# Interface mutations in a minibinder against HU-beta

The target is DNA-binding protein HU-beta from Pseudomonadota.

Target sequence: MNKQELIDEVAERADLSKAVAGKVVQGFMDAIQKALAEGDDVRLVGFGSFIAEERAERKGRNPQTGKPLVIPSATNVKMRVGSKLKSAVNAGQPDKR

Starting binder sequence: SNPELLRAIRNLTKRADKGDDDSALVASMVAFHLVWENLKRKSSRAIIEAIQLMKKSKNPDIREFAEFLLRVIRRENRKIYREVMRALQ

Computed backbone of the complex, before any changes:
Amino acid sequence: MNKQELIDEVAERADLSKAVAGKVVQGFMDAIQKALAEGDDVRLVGFGSFIAEERAERKGRNPQTGKPLVIPSATNVKMRVGSKLKSAVNAGQPDKR
Amino acid sequence: SNPELLRAIRNLTKRADKGDDDSALVASMVAFHLVWENLKRKSSRAIIEAIQLMKKSKNPDIREFAEFLLRVIRRENRKIYREVMRALQ
């Protein structure tokens, strides 16, 4: 599913014009990006979360040379699948190999 | 527009209350957009109406998302947050 197909689905389900649905989808994506940049999580009820995760500065060693190195702090972004979405995907499914 | 977005949230929330989980997700997307746009305009009226609608939902995911939106509002504009909380009582 691409962005336009998502916009079409939102427009149909929400009974909005495609123009307004496009603003909804784009605004939602922009809001997620901004929230994560500010260190906040975005929880999508029933599906999952976008999580801004701060990783502390660490000291380590280069395994090739043995030289000390500093691993700088960073903000990682990860996605978590909500239990409701996971259950829906797996309900009634045949055995997966 | 705020009236169009509020109509969508109301209708989607009604369907979510009847078990339509896809409508719950789309309601959350529309509500997030509405809140964000009105925070930019520093306007609380549509935000209040959306939050009141969602907090009355029978769908616990929608009610939980309303709590998340309140946290967003509090962080972005404490004056609007106070106006919203006053209206919720």

All structures, and all judgments of whether a mutation strengthens, weakens or maintains binding, are computed rather than measured.

## Helix 2 and the target's nonpolar surface

The first mutant changes Asp21 to Glu at the start of binder helix 2, and the predicted effect is neutral. Aspartate forms a salt bridge with target Lys84, whereas the longer glutamate only grazes it. A new bridge from binder Arg75 to target Glu38 may offset the loss. The starting design remains the parent sequence, which changes only when a mutant outranks it.

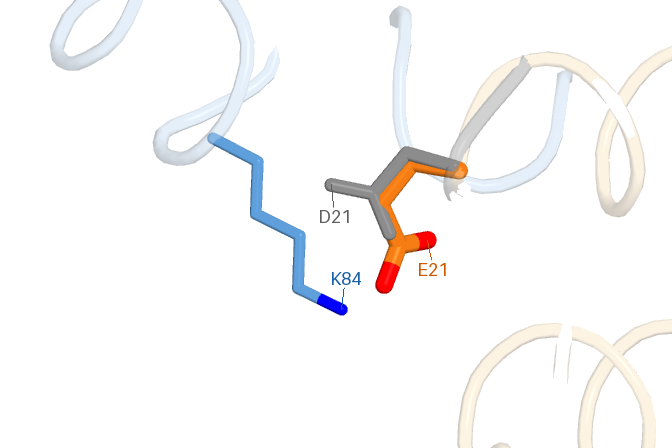
Binder Asp21 to Glu beside target Lys84, with the old side chain in gray, the new one in orange and the target in blue. Dashes in these pictures mark polar contacts in a single prediction; some don't hold up in repeat predictions, and the text doesn't count them.

Leu25 to Lys, one turn along, is also predicted to be neutral. Both side chains rest against target Phe47, suggesting that the hydrocarbon stem of lysine can stand in for leucine.

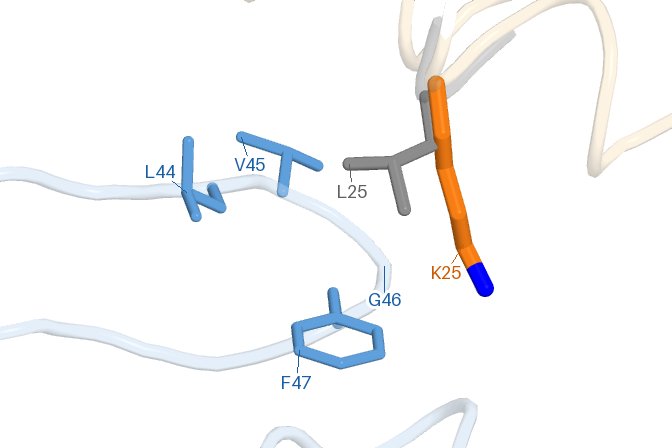
Binder Leu25 to Lys, with target Leu44, Val45, Gly46 and Phe47.

Val26 to Ala, in the same helix, has a negative predicted effect. Valine lies against target Arg13, and alanine offers less surface to cover that side chain. The mutant cannot be placed reliably on the target, so this explanation is tentative.

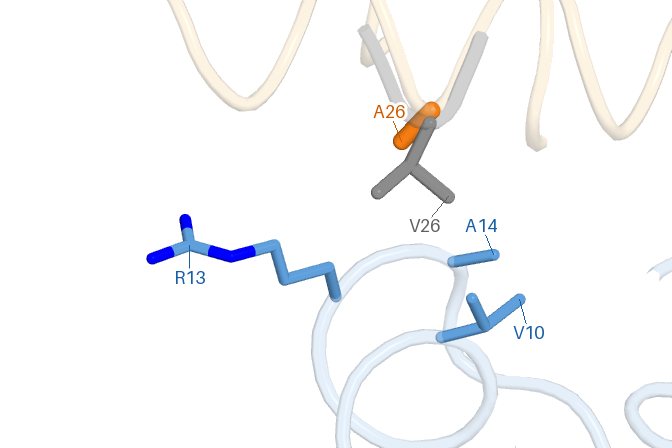
Binder Val26 to Ala, with target Val10, Arg13 and Ala14.

For Phe32 to Ile, farther along helix 2, the predicted effect is positive. Isoleucine meets the same target residues as the ring, Phe28 and Ala31. Meanwhile, binder Ala24 reaches target Val45, binder Met29 reaches target Val25, and binder Leu25 shifts from target Phe47 to Leu44. The smaller side chain may let the helix settle more snugly. Ile32 enters the parent sequence.

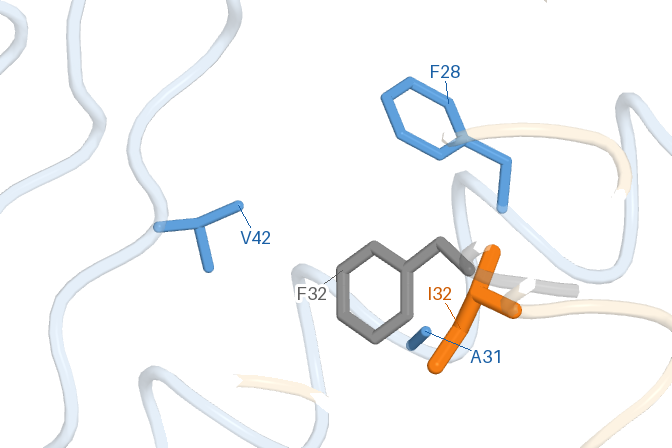
Binder Phe32 to Ile, with target Phe28, Ala31 and Val42.

Changing Met29 to Leu, in the middle of helix 2, gives a negative predicted effect. Methionine spans target Val10, Val25 and Phe28, while leucine keeps only Phe28. Both are hydrophobic, so the difference probably lies in the reach and flexibility of the unbranched chain.

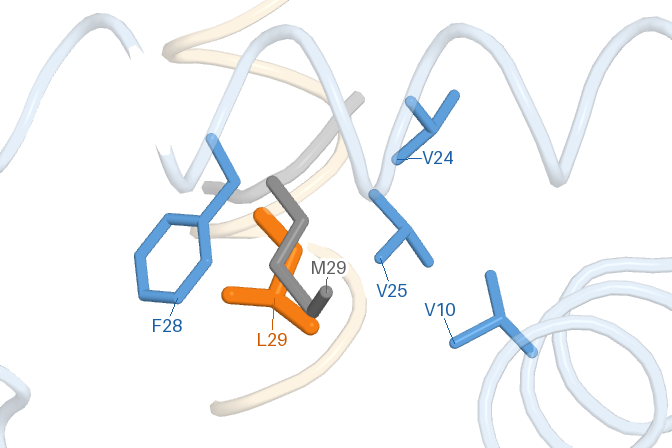
Binder Met29 to Leu, with target Val10, Val24, Val25 and Phe28.

The predicted effect of Val26 to Glu is strongly negative. Valine sits against target Arg13, but no dependable model of the mutant complex emerges. Although glutamate could in principle pair with arginine, this result and the alanine mutant suggest that the position needs nonpolar bulk.

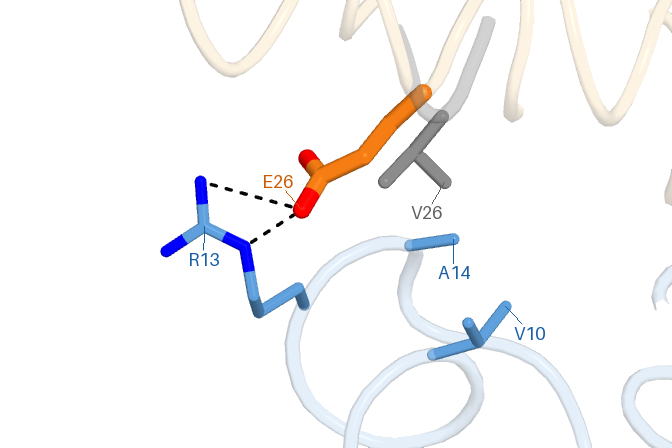
Binder Val26 to Glu, with target Val10, Arg13 and Ala14.

## Charged and nonpolar contacts of helices 2 and 4

Glu76 to Asp, in binder helix 4, is neutral in the prediction. Glutamate bridges to target Lys34 but also lies near the like charge of target Glu38. The shorter aspartate hardly reaches Lys34, so an attraction and a repulsion may be lost together.

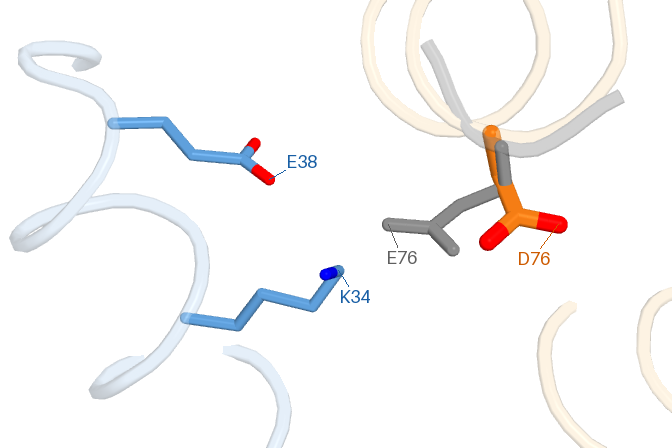
Binder Glu76 to Asp, with target Lys34 and Glu38.

Asp22 to Gly, near the start of helix 2, likewise leaves predicted binding about the same. Aspartate lies against target Arg13 and forms a salt bridge with it, while glycine makes only marginal contact. That bridge appears dispensable, although the parent sequence keeps Asp22.

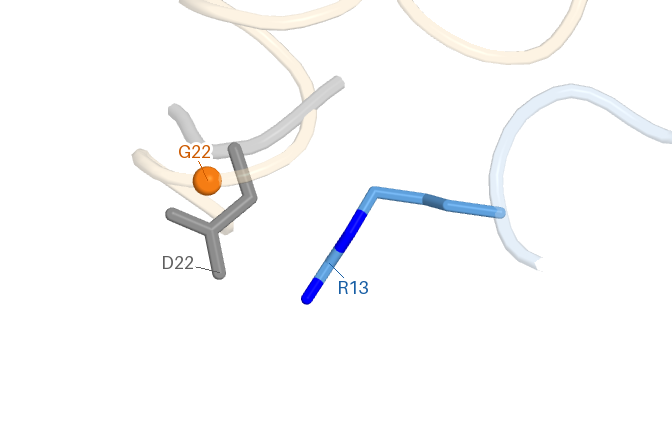
Binder Asp22 to Gly, with target Arg13.

With Met29 to Val, the predicted effect is negative. Like leucine, valine retains target Phe28 but loses Val10 and Val25, again suggesting too short a reach. Binder Ala24 and Phe68 also lose their respective contacts with target Val45 and Ala35, and new contacts at binder Glu4 and Leu25 evidently do not compensate.

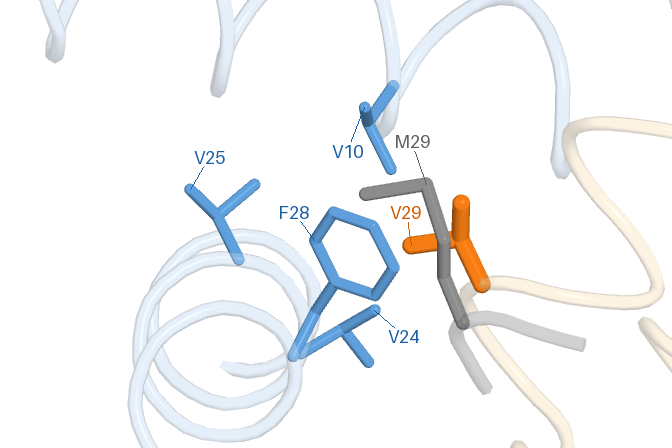
Binder Met29 to Val, with target Val10, Val24, Val25 and Phe28.

Asp61 to Gly, in helix 4, has a positive predicted effect. Aspartate forms a salt bridge with target Arg43 and leans on target Val45, whereas glycine merely brushes Val45. These losses do not explain the gain, though it may be costly to hold a carboxylate against a nonpolar side chain, partly shielded from water. Gly61 joins Ile32 in the parent sequence.

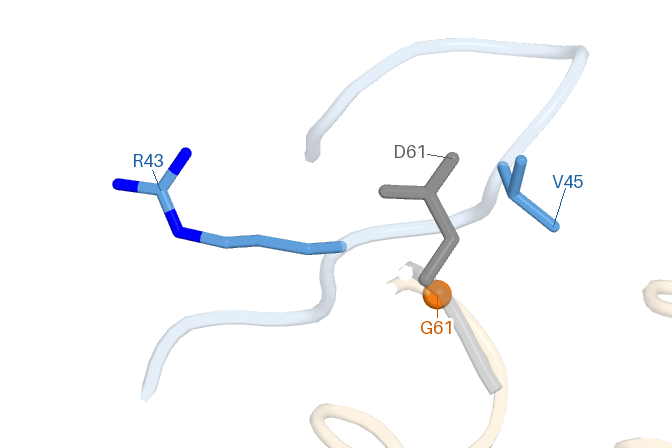
Binder Asp61 to Gly, with target Arg43 and Val45.

## The surface around target Arg13

For Leu12 to Phe, in binder helix 1, the predicted effect is strongly negative. Leucine contacts target Arg13 and Ala14, but the ring retains only Ala14. Binder Arg7 and Arg15 lose their hydrogen bonds to the backbone of target Asp15 and Arg13, respectively, and binder Ala8 leaves target Leu16. Despite some new contacts elsewhere, the bulky ring seems to disturb the seating of helix 1.

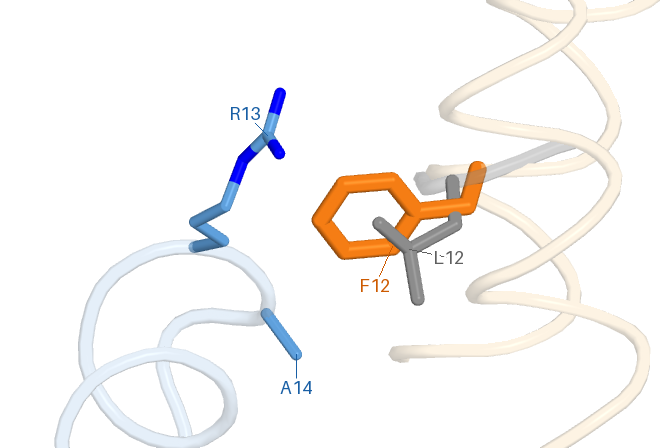
Binder Leu12 to Phe, with target Arg13 and Ala14.

One turn earlier, Ala8 to Val has a neutral predicted effect. Valine keeps the contact with target Leu16 and adds target Ala14, while binder Trp36 gains contacts with target Gly27 and Ala31. The hydrogen bonds from binder Arg7 and Arg15 to the target backbone disappear, so gains and losses may cancel.

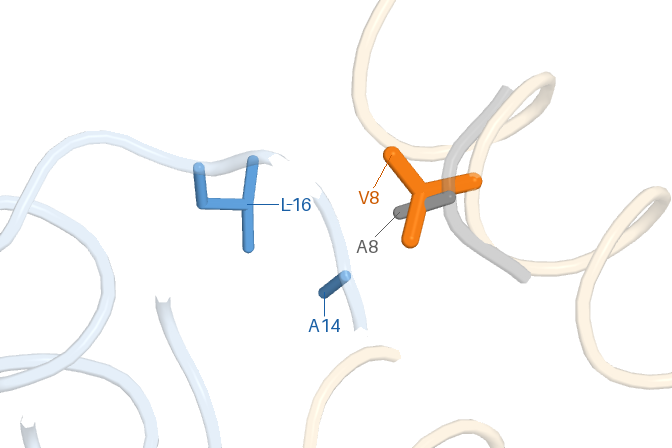
Binder Ala8 to Val, with target Ala14 and Leu16.

Leu12 to Lys is predicted to have a negative effect. Lysine replaces the packing against target Arg13 and Ala14 with a hydrogen bond to the Arg13 backbone. The bonds from binder Arg7 and Arg15 are again lost, as is the salt bridge from binder Asp20 to target Arg13. Both mutants at position 12 point to a preference for a medium-sized aliphatic side chain.

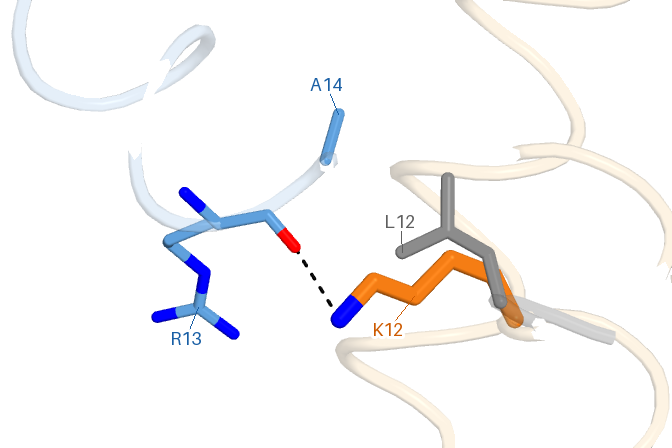
Binder Leu12 to Lys, with target Arg13 and Ala14.

In helix 2, Asp22 to Ser gives a positive predicted effect. Aspartate in this parent sequence bridges to target Arg13 and Lys84, while serine only skims Arg13, so the contacts do not account for the gain. Glycine was neutral in an earlier parent sequence, which suggests that removing the charge is not the whole explanation. Ser22 is carried forward.

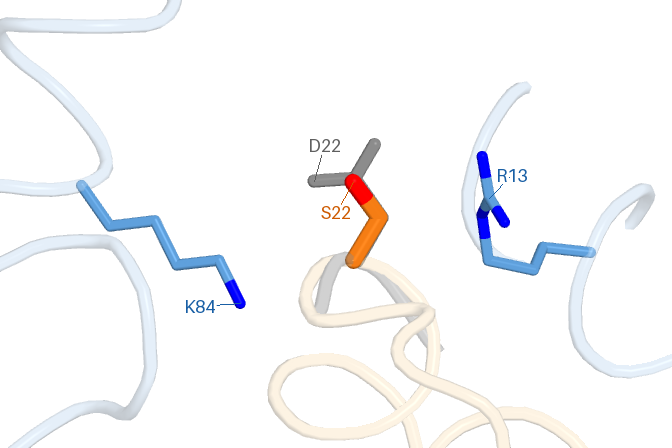
Binder Asp22 to Ser, with target Arg13 and Lys84.

## The patch around target Phe28

Met29 to Val, now made alongside Ser22, Ile32 and Gly61, has a strongly negative predicted effect. Contact again shrinks from target Val10, Val25 and Phe28 to Phe28 alone, and a hydrogen bond to target Arg13 passes from binder Ser23 to Ser22. The repeated loss supports the inference that this patch needs a long side chain.

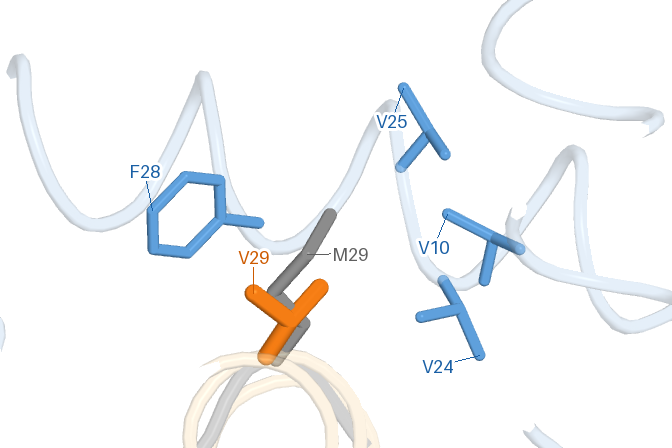
Binder Met29 to Val, with target Val10, Val24, Val25 and Phe28.

The predicted effect of Ile32 to Asn is positive. Packing against target Phe28 and Ala31 gives way to a hydrogen bond with the backbone of target Gly27, and binder Glu64 gains contact with target Val45. Glycine leaves its backbone relatively exposed, which may suit a compact amide better than either isoleucine or phenylalanine. Asn32 replaces Ile32 in the parent sequence.

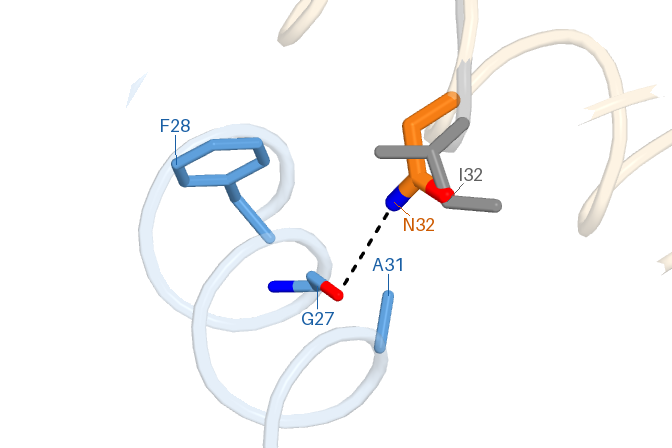
Binder Ile32 to Asn, with target Gly27, Phe28 and Ala31.

## Helix 4 and target residues 38 to 45

Arg75 to Met, in helix 4, is predicted to be neutral. Arginine forms salt bridges with target Glu38 and Asp40, while methionine finds no lasting partner on the target. The bridges may contribute little because water competes well for surface charges.

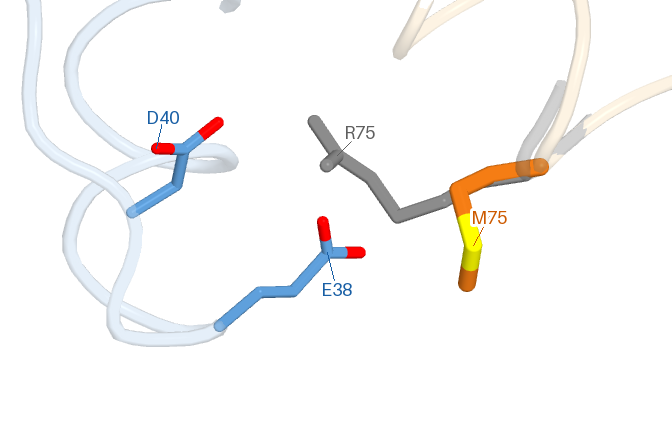
Binder Arg75 to Met, with target Glu38 and Asp40.

Reversing the charge, Arg75 to Glu, also has a neutral predicted effect. The bridges are lost and glutamate lies near the like charge of target Glu38, although binder Glu76 no longer does. Together, the two mutants suggest that charge at position 75 matters little. Arg75 stays in the parent sequence.

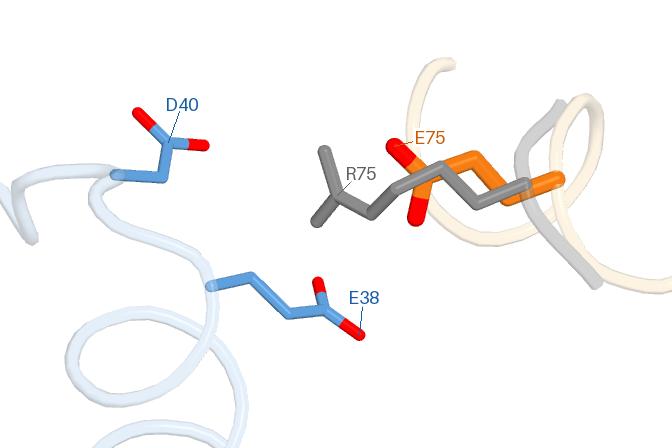
Binder Arg75 to Glu, with target Glu38 and Asp40.

Gly61 to Asp restores the starting residue, and its predicted effect is negative. Where glycine scarcely meets target Val45, aspartate again lies against it, this time without the bridge to target Arg43. The result agrees with the forward mutation and with a possible penalty for charge beside this valine. Gly61 is retained.

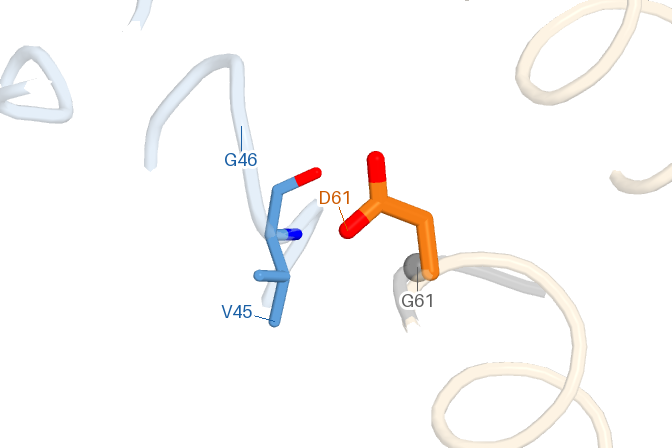
Binder Gly61 to Asp, with target Val45 and Gly46.

## The whole interface

The best design combines Asp22 to Ser, Phe32 to Asn and Asp61 to Gly. It ranks far above the start in predicted binding, and its interface is modelled with confidence.

Final binder sequence: SNPELLRAIRNLTKRADKGDDSSALVASMVANHLVWENLKRKSSRAIIEAIQLMKKSKNPGIREFAEFLLRVIRRENRKIYREVMRALQ

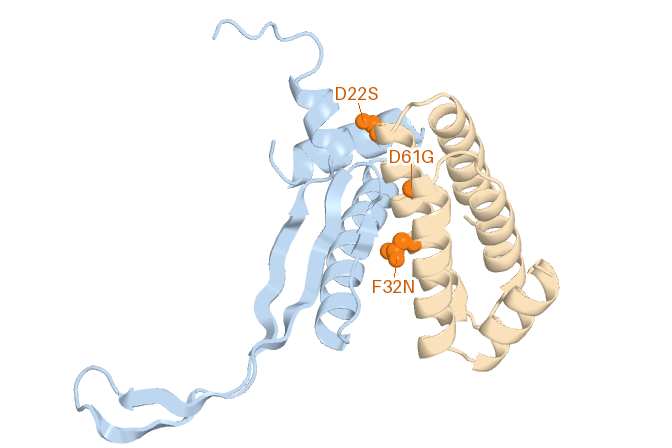
The final complex, with the target in pale blue, the binder in pale orange and the side chains that differ from the start as orange spheres.

The predictions favor a binder with well-fitted nonpolar side chains at positions 12, 26 and 29. Leucine at 12 covers target Arg13 and Ala14, valine at 26 meets target Val10 and Arg13, and a long, flexible methionine at 29 spans target Val10, Val25 and Phe28. Around these, the predictions prefer compact residues: asparagine at 32 to bond with the backbone of target Gly27, serine at 22, and glycine at 61 beside target Val45.

Binder positions 8, 21, 25, 75 and 76 tolerate the mutations tried, and the salt bridges probed directly appear to add little to predicted binding. The choices to avoid, according to the predictions, are an aromatic ring or lysine at 12, alanine or glutamate at 26, shorter branched side chains at 29, a bulky ring at 32, and aspartate at 61.